# Fitting a minibinder to a STAS/SEC14 domain

The target was a STAS/SEC14 domain-containing protein from Polyangium, possibly represented by just one domain.

Target sequence: MAGPTPGQRRQFGEQVAWTEAPNLFGMRLSGKVDGPSLGELVAYQVSFSAGKDHIFVLCDLSAVTGATIEARRVLQETRHTTAITHVCFGAKFTTRIFAEMVVRAARILGSSQPDMQILFFSTEAEARAYIAHARPPRRARRP

Its site combined a helix rich in nonpolar side chains, neighbouring strands and loops, and a rim bearing several arginines. The binder had 89 residues in three helices and their connecting loops.

Starting binder: NKDELEKKIDEAASELARYLLEFRRRKRDDDDDDDDYTFDSFSDEEKEKLWEFIFKILRAAFRLFGGNIPNLRSFLRYLVFALQEADNQ

Backbone model:
Amino acid sequence: MAGPTPGQRRQFGEQVAWTEAPNLFGMRLSGKVDGPSLGELVAYQVSFSAGKDHIFVLCDLSAVTGATIEARRVLQETRHTTAITHVCFGAKFTTRIFAEMVVRAARILGSSQPDMQILFFSTEAEARAYIAHARPPRRARRP
Amino acid sequence: NKDELEKKIDEAASELARYLLEFRRRKRDDDDDDDDYTFDSFSDEEKEKLWEFIFKILRAAFRLFGGNIPNLRSFLRYLVFALQEADNQ
């Protein structure tokens, strides 16, 4: 009972999402993720991102065991109007190695997209440490 | 057509996952301390095999996403689910 009070926490099936001002959207995926639940979660993410130049999505993958075809298509069909950095943690060994190889493959293919922003860490502490340092405060910006 | 590409991605992801899980199992027999494996932990022969799996997956994904990688983030998010599912069989 003695835990932080997130800005707003919502549950979509077994998935949990919350916000942390100003620009962090958190989620925990569990079990086999279905299309309707993920669709509602993504709508909540889009609502949070409105009017912002960039958000971090902190994603706990430790309990996810898969996704339906419809859920995977939700991710493919979602339009991104805000720049997003996905910071994931808790992924299985196979996913961690795969993600590392895809980043290397992207470099070999000459695809160094500035908005390729999905990162994998072992723990939430590591993921949050990255977020804390990725966007230093700026008081003024020159063109 | 789209269904067929998705099936090819799932099959290749399952093959990759099985190979990686078999690798981890063999290494546990040789070393009980830590399995802090990265891509650099693999031998040249193992890396070559892993690249075969990766290029198979990437080719199918390129066709699924219209023949290029304009949105690598969406590509990676799609594949993460396939690999998590293959790992959990």

All structures and binding outcomes here were computed, not measured. Each variant was built on the current lead, initially the starting binder, and compared with it.

## The polar rim

The first mutation was D10N, in the binder's first helix, where Asp10 formed a salt bridge with target Arg72. The variant was predicted to bind worse. Asn10 still hydrogen-bonded to the arginine, but a short, neutral amide was probably a weaker partner in this setting.

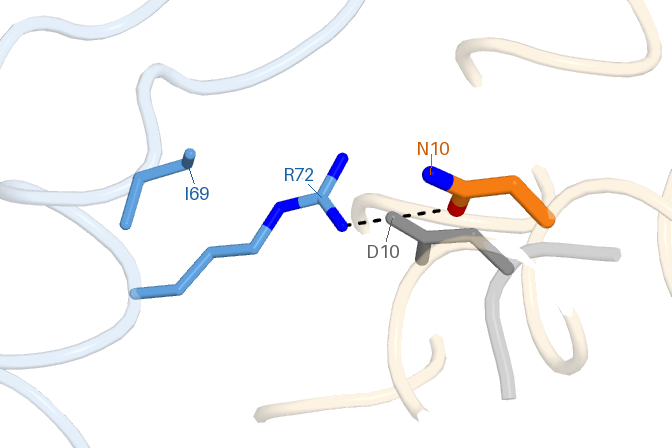
D10N near target Ile69 and Arg72, with the old side chain gray, the new one orange and target residues blue. Each close-up shows one of several predicted models, with close polar atoms joined by dashes; the discussion ignores those that don't recur across predictions.

D87E lengthened an acid in the third helix that lay against target Lys92 and Thr94 and hydrogen-bonded to the latter. The score hardly moved, and the lead stayed. Glu87 kept those contacts and added hydrogen bonds to the backbone of target Phe93 and Thr94, perhaps too exposed to water to yield a net gain.

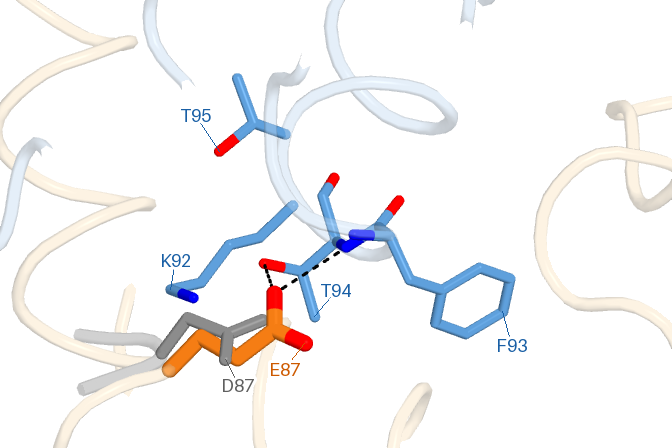
D87E with target Lys92, Phe93, Thr94 and Thr95.

## The nonpolar face and the loop beside it

L79Y replaced a third-helix leucine resting on target Phe98. Predicted binding was essentially unchanged, so the leucine remained. Tyr79 met the same ring, suggesting that either side chain could cover it.

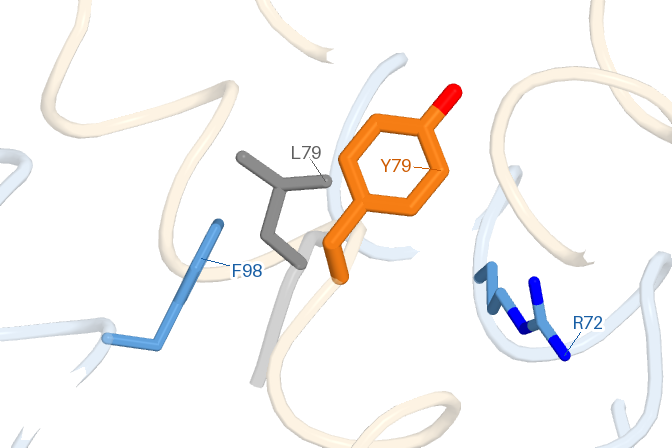
L79Y beside target Arg72 and Phe98.

The next variant combined L16W, L20Y and F81T. In the first helix, Leu16 had touched target Phe98, and Leu20 target Phe93, Thr94 and Ile97; in the third, Phe81 had nestled among target Leu29, Val64, Gly66, Ala67 and Leu75. The combination was far inferior by the score, and no reliable complex emerged. Crowding by two larger rings or removal of the phenylalanine could each have been responsible.

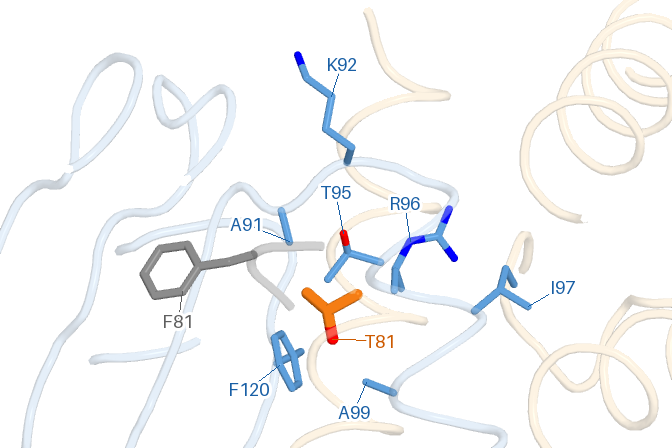
F81T laid onto the earlier design's pose, with target residues including Lys92, Thr95 and Phe120.

D3N, F39M and E85D came together. Binder Asp3 had no steady partner, Phe39 in the long loop lay over target Glu100, Met101 and Arg104, and Glu85 touched target Gly66 and paired with Arg72. This variant was predicted to bind worse. Asn3 gained a hydrogen bond to target Arg73 and Asp85 kept the ion pair, but Met39 lost Glu100, including a hydrogen bond from the binder's backbone. Binder Asp40 also lost its salt bridge to target Arg104, so a loosened loop was a plausible cause.

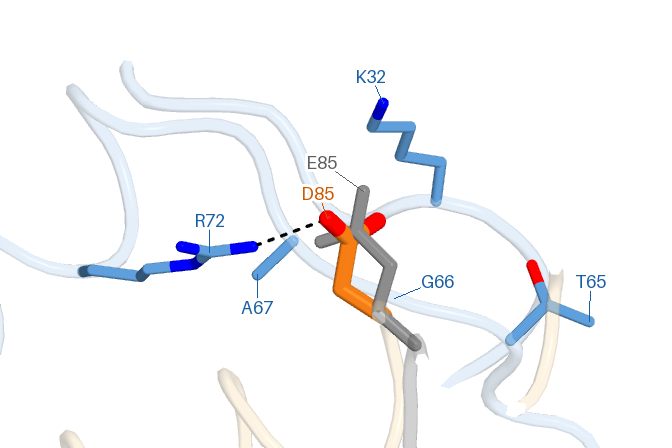
E85D with target Lys32, Gly66, Ala67 and Arg72.

F39T altered that loop phenylalanine alone, replacing the ring over target Glu100, Met101 and Arg104. Predicted binding fell sharply, and the binder had no dependable placement. Threonine was probably too small to cover the methionine and steady the loop.

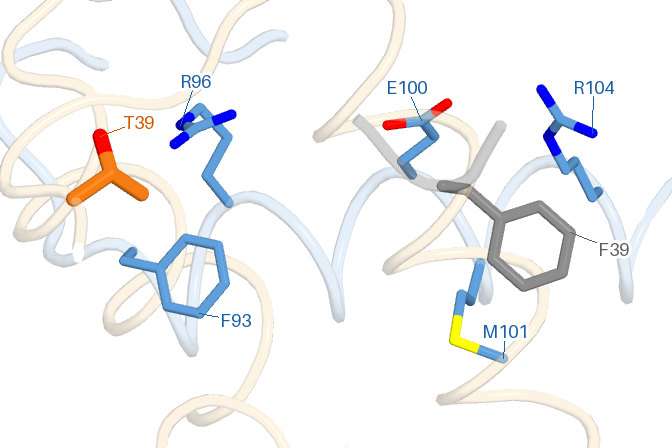
F39T superposed on the earlier design's pose, near target Glu100, Met101 and Arg104.

## The third helix and its approach

Binder Leu83, which sat against target Thr95 and Phe98, was changed by L83Q. The result was far inferior by the score, with no convincing bound arrangement. Burying an amide beside an aromatic ring likely cost it hydrogen bonds to water without replacing them.

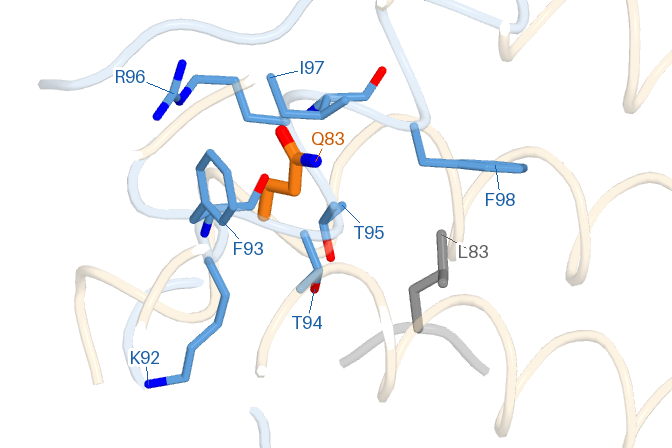
L83Q placed on the earlier design's pose, among target residues including Thr94, Thr95 and Phe98.

P70F, R73P and R77M reworked the start of the third helix and the preceding loop. Binder Pro70 had no stable contact, binder Arg73 touched target His86 and hydrogen-bonded to the backbone of Asp115, and binder Arg77 lay on target Leu75 and His86. The variant was predicted to bind better and became the current lead, carrying all three mutations.

Phe70 only grazed target Gln113, while Pro73 settled against target His80, Ile84 and His86, and Met77 kept its predecessor's partners. Binder Ser74 and Leu64 also gained contacts. Nonpolar side chains may have suited this patch better than two charges, and proline often fits a helix's first turn, but no mutation was tested separately.

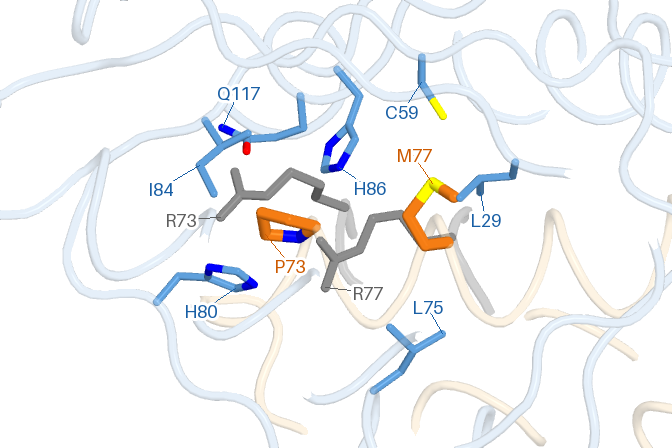
R73P and R77M with target Leu75, His80, Ile84 and His86.

## The first and second helices

L21N, I57V and L64S trimmed or polarised three binder side chains, which had touched target Thr94, Phe98 and Gln76, respectively. Together they were predicted to bind much worse. Asn21 scarcely reached Thr94, Val57 retained Phe98, and Ser64 hydrogen-bonded to Gln76. These modest contact changes did not explain so large a drop; weaker packing within the binder may have contributed.

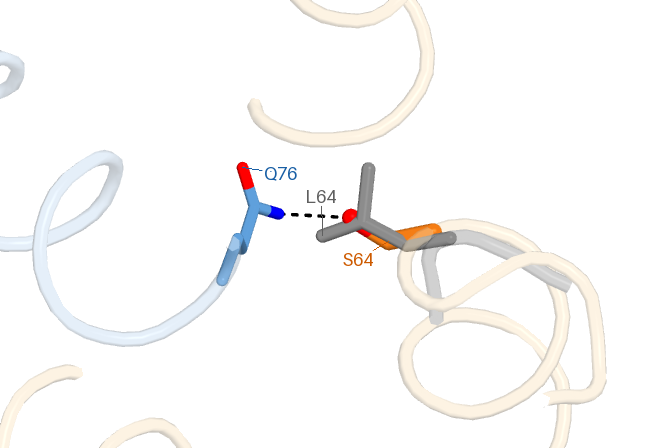
L64S next to target Gln76.

D10Q returned to the binder aspartate paired with target Arg72. The variant was about level by the score and was not kept. Gln10 offered a hydrogen bond, as asparagine had, so the charge was apparently dispensable here. Glutamine's longer reach or greater helix preference might explain the difference, although the lead had also changed.

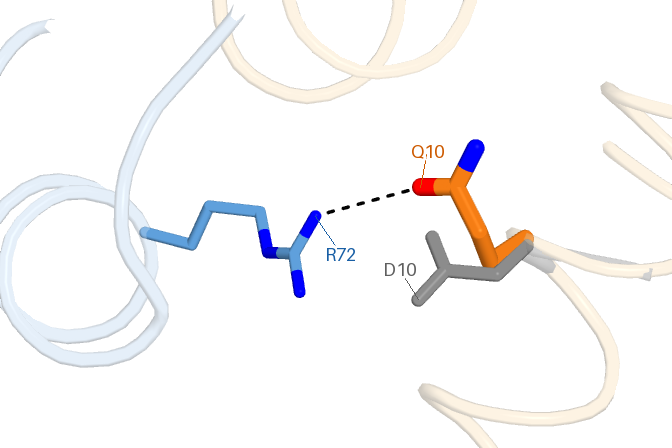
D10Q facing target Arg72.

L64F enlarged the second-helix leucine that leaned on target Gln76. This was inferior by the score. Phe64 kept that contact and added a hydrogen bond through its backbone, but binder Ser74 lost its bond to target His80, and binder Tyr78 left Gln76. The ring may have displaced its neighbours.

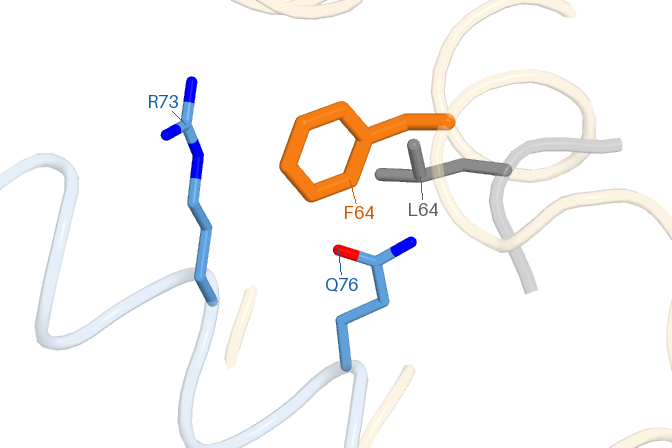
L64F near target Arg73 and Gln76.

F65Q, F70S and L76S made three nonpolar binder residues polar. Phe65 had rested on target Gln76, Phe70 had brushed target Gln113, and Leu76 had contacted target Ile118. Binding was predicted to be worse. Gln65 barely reached its partner, Ser70 had none, and Ser76 remained against Ile118, presumably covering it less well. Lost nonpolar surface was a likely cause, though it could not be assigned to one position.

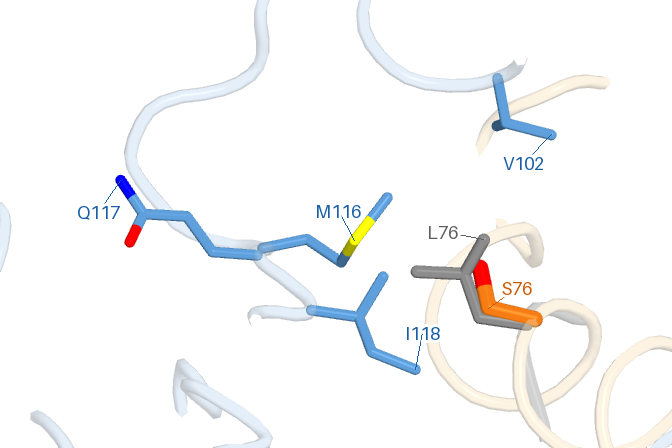
L76S with target Val102, Met116, Gln117 and Ile118.

## The ends of the binder

Q84I changed a glutamine near the end of the third helix that hydrogen-bonded to target Thr95 and to the backbone of target Leu61, Val64 and Lys92. The variant proved superior by the score and became the current lead. Ile84 gave up those bonds and fitted against target Val64, Thr65 and Gly66, while binder Phe81 gained target Leu38 and binder Ala82 reached target Arg72. The helix seemed to reseat, and nonpolar packing probably repaid more than buried hydrogen bonds had.

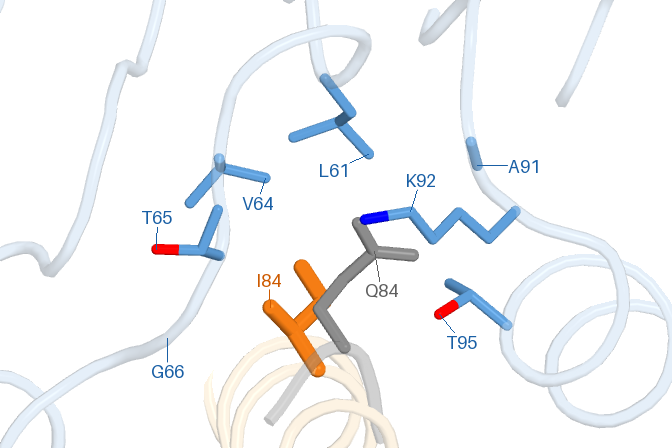
Q84I among target Leu61, Val64, Thr65, Gly66, Lys92 and Thr95.

N1S altered the binder's first residue, which had no consistent target contact. Predicted binding stayed about the same, and the lead was retained. Ser1 found no partner either, as expected of a terminus away from the interface.

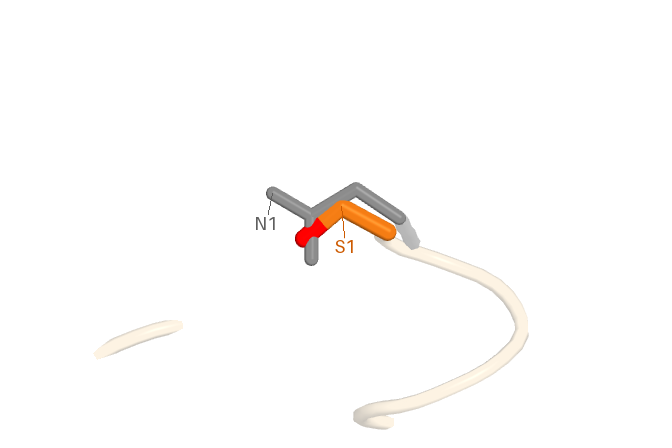
N1S, with no target residue close enough to be drawn.

L83V shortened the binder leucine that now touched only target Phe98. It was predicted to bind better and was carried forward. Val83 contacted both Thr94 and Phe98 of the target, although binder Leu21 lost Thr94. Taken with the glutamine result, this suggested a position that needed a nonpolar side chain and, in this lead, preferred a compact one.

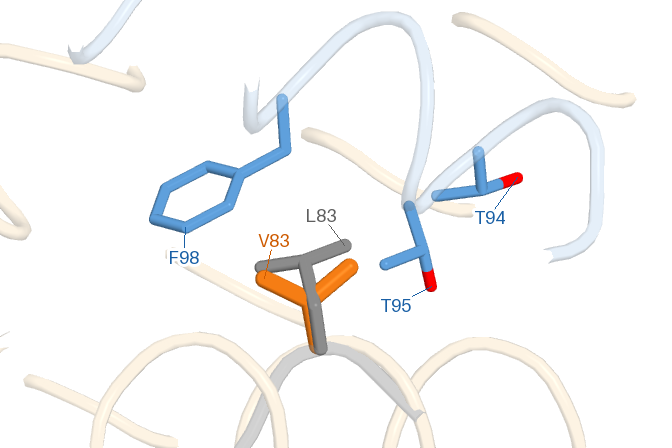
L83V against target Thr94, Thr95 and Phe98.

## Across the face to the long loop

L20K, D35Q and I84F formed the next variant. Binder Leu20 had covered target Phe93, Thr94 and Ile97, Asp35 had skimmed target Arg96, and Ile84 had lain along target Val64, Thr65, Gly66 and Thr95. By the score, it was far inferior. Lys20 shifted to Thr94 and Phe98, Gln35 had no steady contact, and Phe84 touched Leu61, Val64 and Thr95. Binder Tyr37 and Phe39 both lost their backbone hydrogen bonds to the target. A charge on the nonpolar face or an oversized ring could have disturbed the fit.

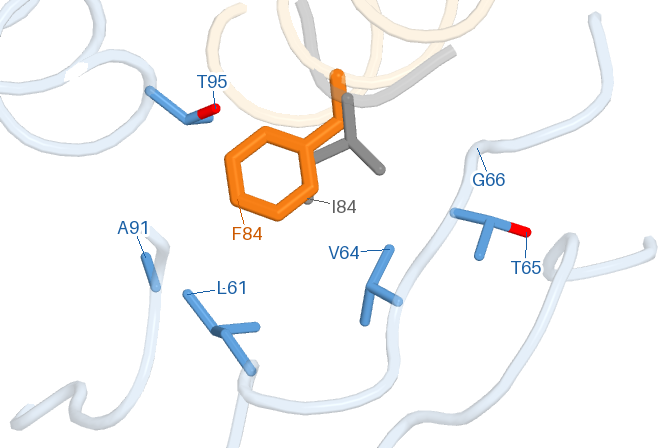
I84F with target Leu61, Val64, Thr65, Gly66 and Thr95.

E6I, F39N and S74T were tried together. Binder Glu6 had touched target Ile69 and paired with target Arg73, Phe39 had held target Glu100, Met101 and Arg104, and Ser74 had hydrogen-bonded to the backbone of target Leu75. The variant was predicted to bind far worse. Ile6 kept only Ile69, Asn39 made glancing contacts, and Thr74 touched Leu75 without the bond. Binder Asp3 and Asp40 also lost salt bridges, to target Arg73 and Arg104. Removing the ring probably contributed, given F39T.

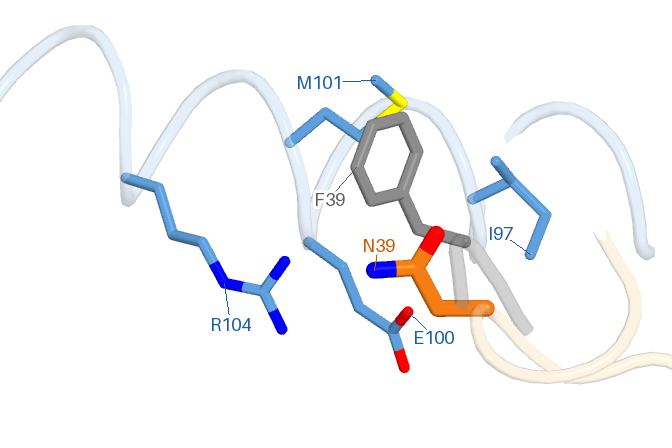
F39N near target Ile97, Glu100, Met101 and Arg104.

## What the predictions favor

The best design carried P70F, R73P, R77M, L83V and Q84I. It was far superior to the start by the score, and its interface was modelled with confidence.

Final binder: NKDELEKKIDEAASELARYLLEFRRRKRDDDDDDDDYTFDSFSDEEKEKLWEFIFKILRAAFRLFGGNIFNLPSFLMYLVFAVIEADNQ

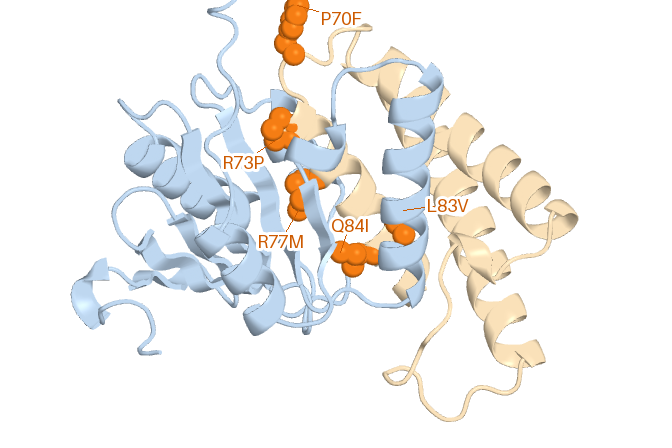
The whole final complex, with the target pale blue, the binder pale orange and side chains that differ from the start as orange spheres.

The predictions favored nonpolar cover for target Phe93, Ile97, Phe98 and Met101, supplied by binder residues including Leu16, Leu20, Ile54, Ile57 and Leu79. The binder's long loop did best with Phe39 over target Met101 and Arg104. In its third helix, compact, branched Val83 and Ile84 were preferred, Phe81 sat among target Leu29, Leu38 and Leu75, and Pro73 and Met77, introduced together with Phe70, met the strand bearing target Ile84 and His86. At the rim, binder Asp3, Glu6, Asp10 and Asp40 paired with target arginines, although glutamine also served at position 10.

The changes to avoid in the binder were threonine at 39, glutamine at 83, phenylalanine at 64 and asparagine at 10, each unfavorable on its own. Every combination that made nonpolar contact residues polar was also predicted to bind worse. Extra hydrogen bonds alone did not bring a predicted gain; close nonpolar fit appeared to matter more.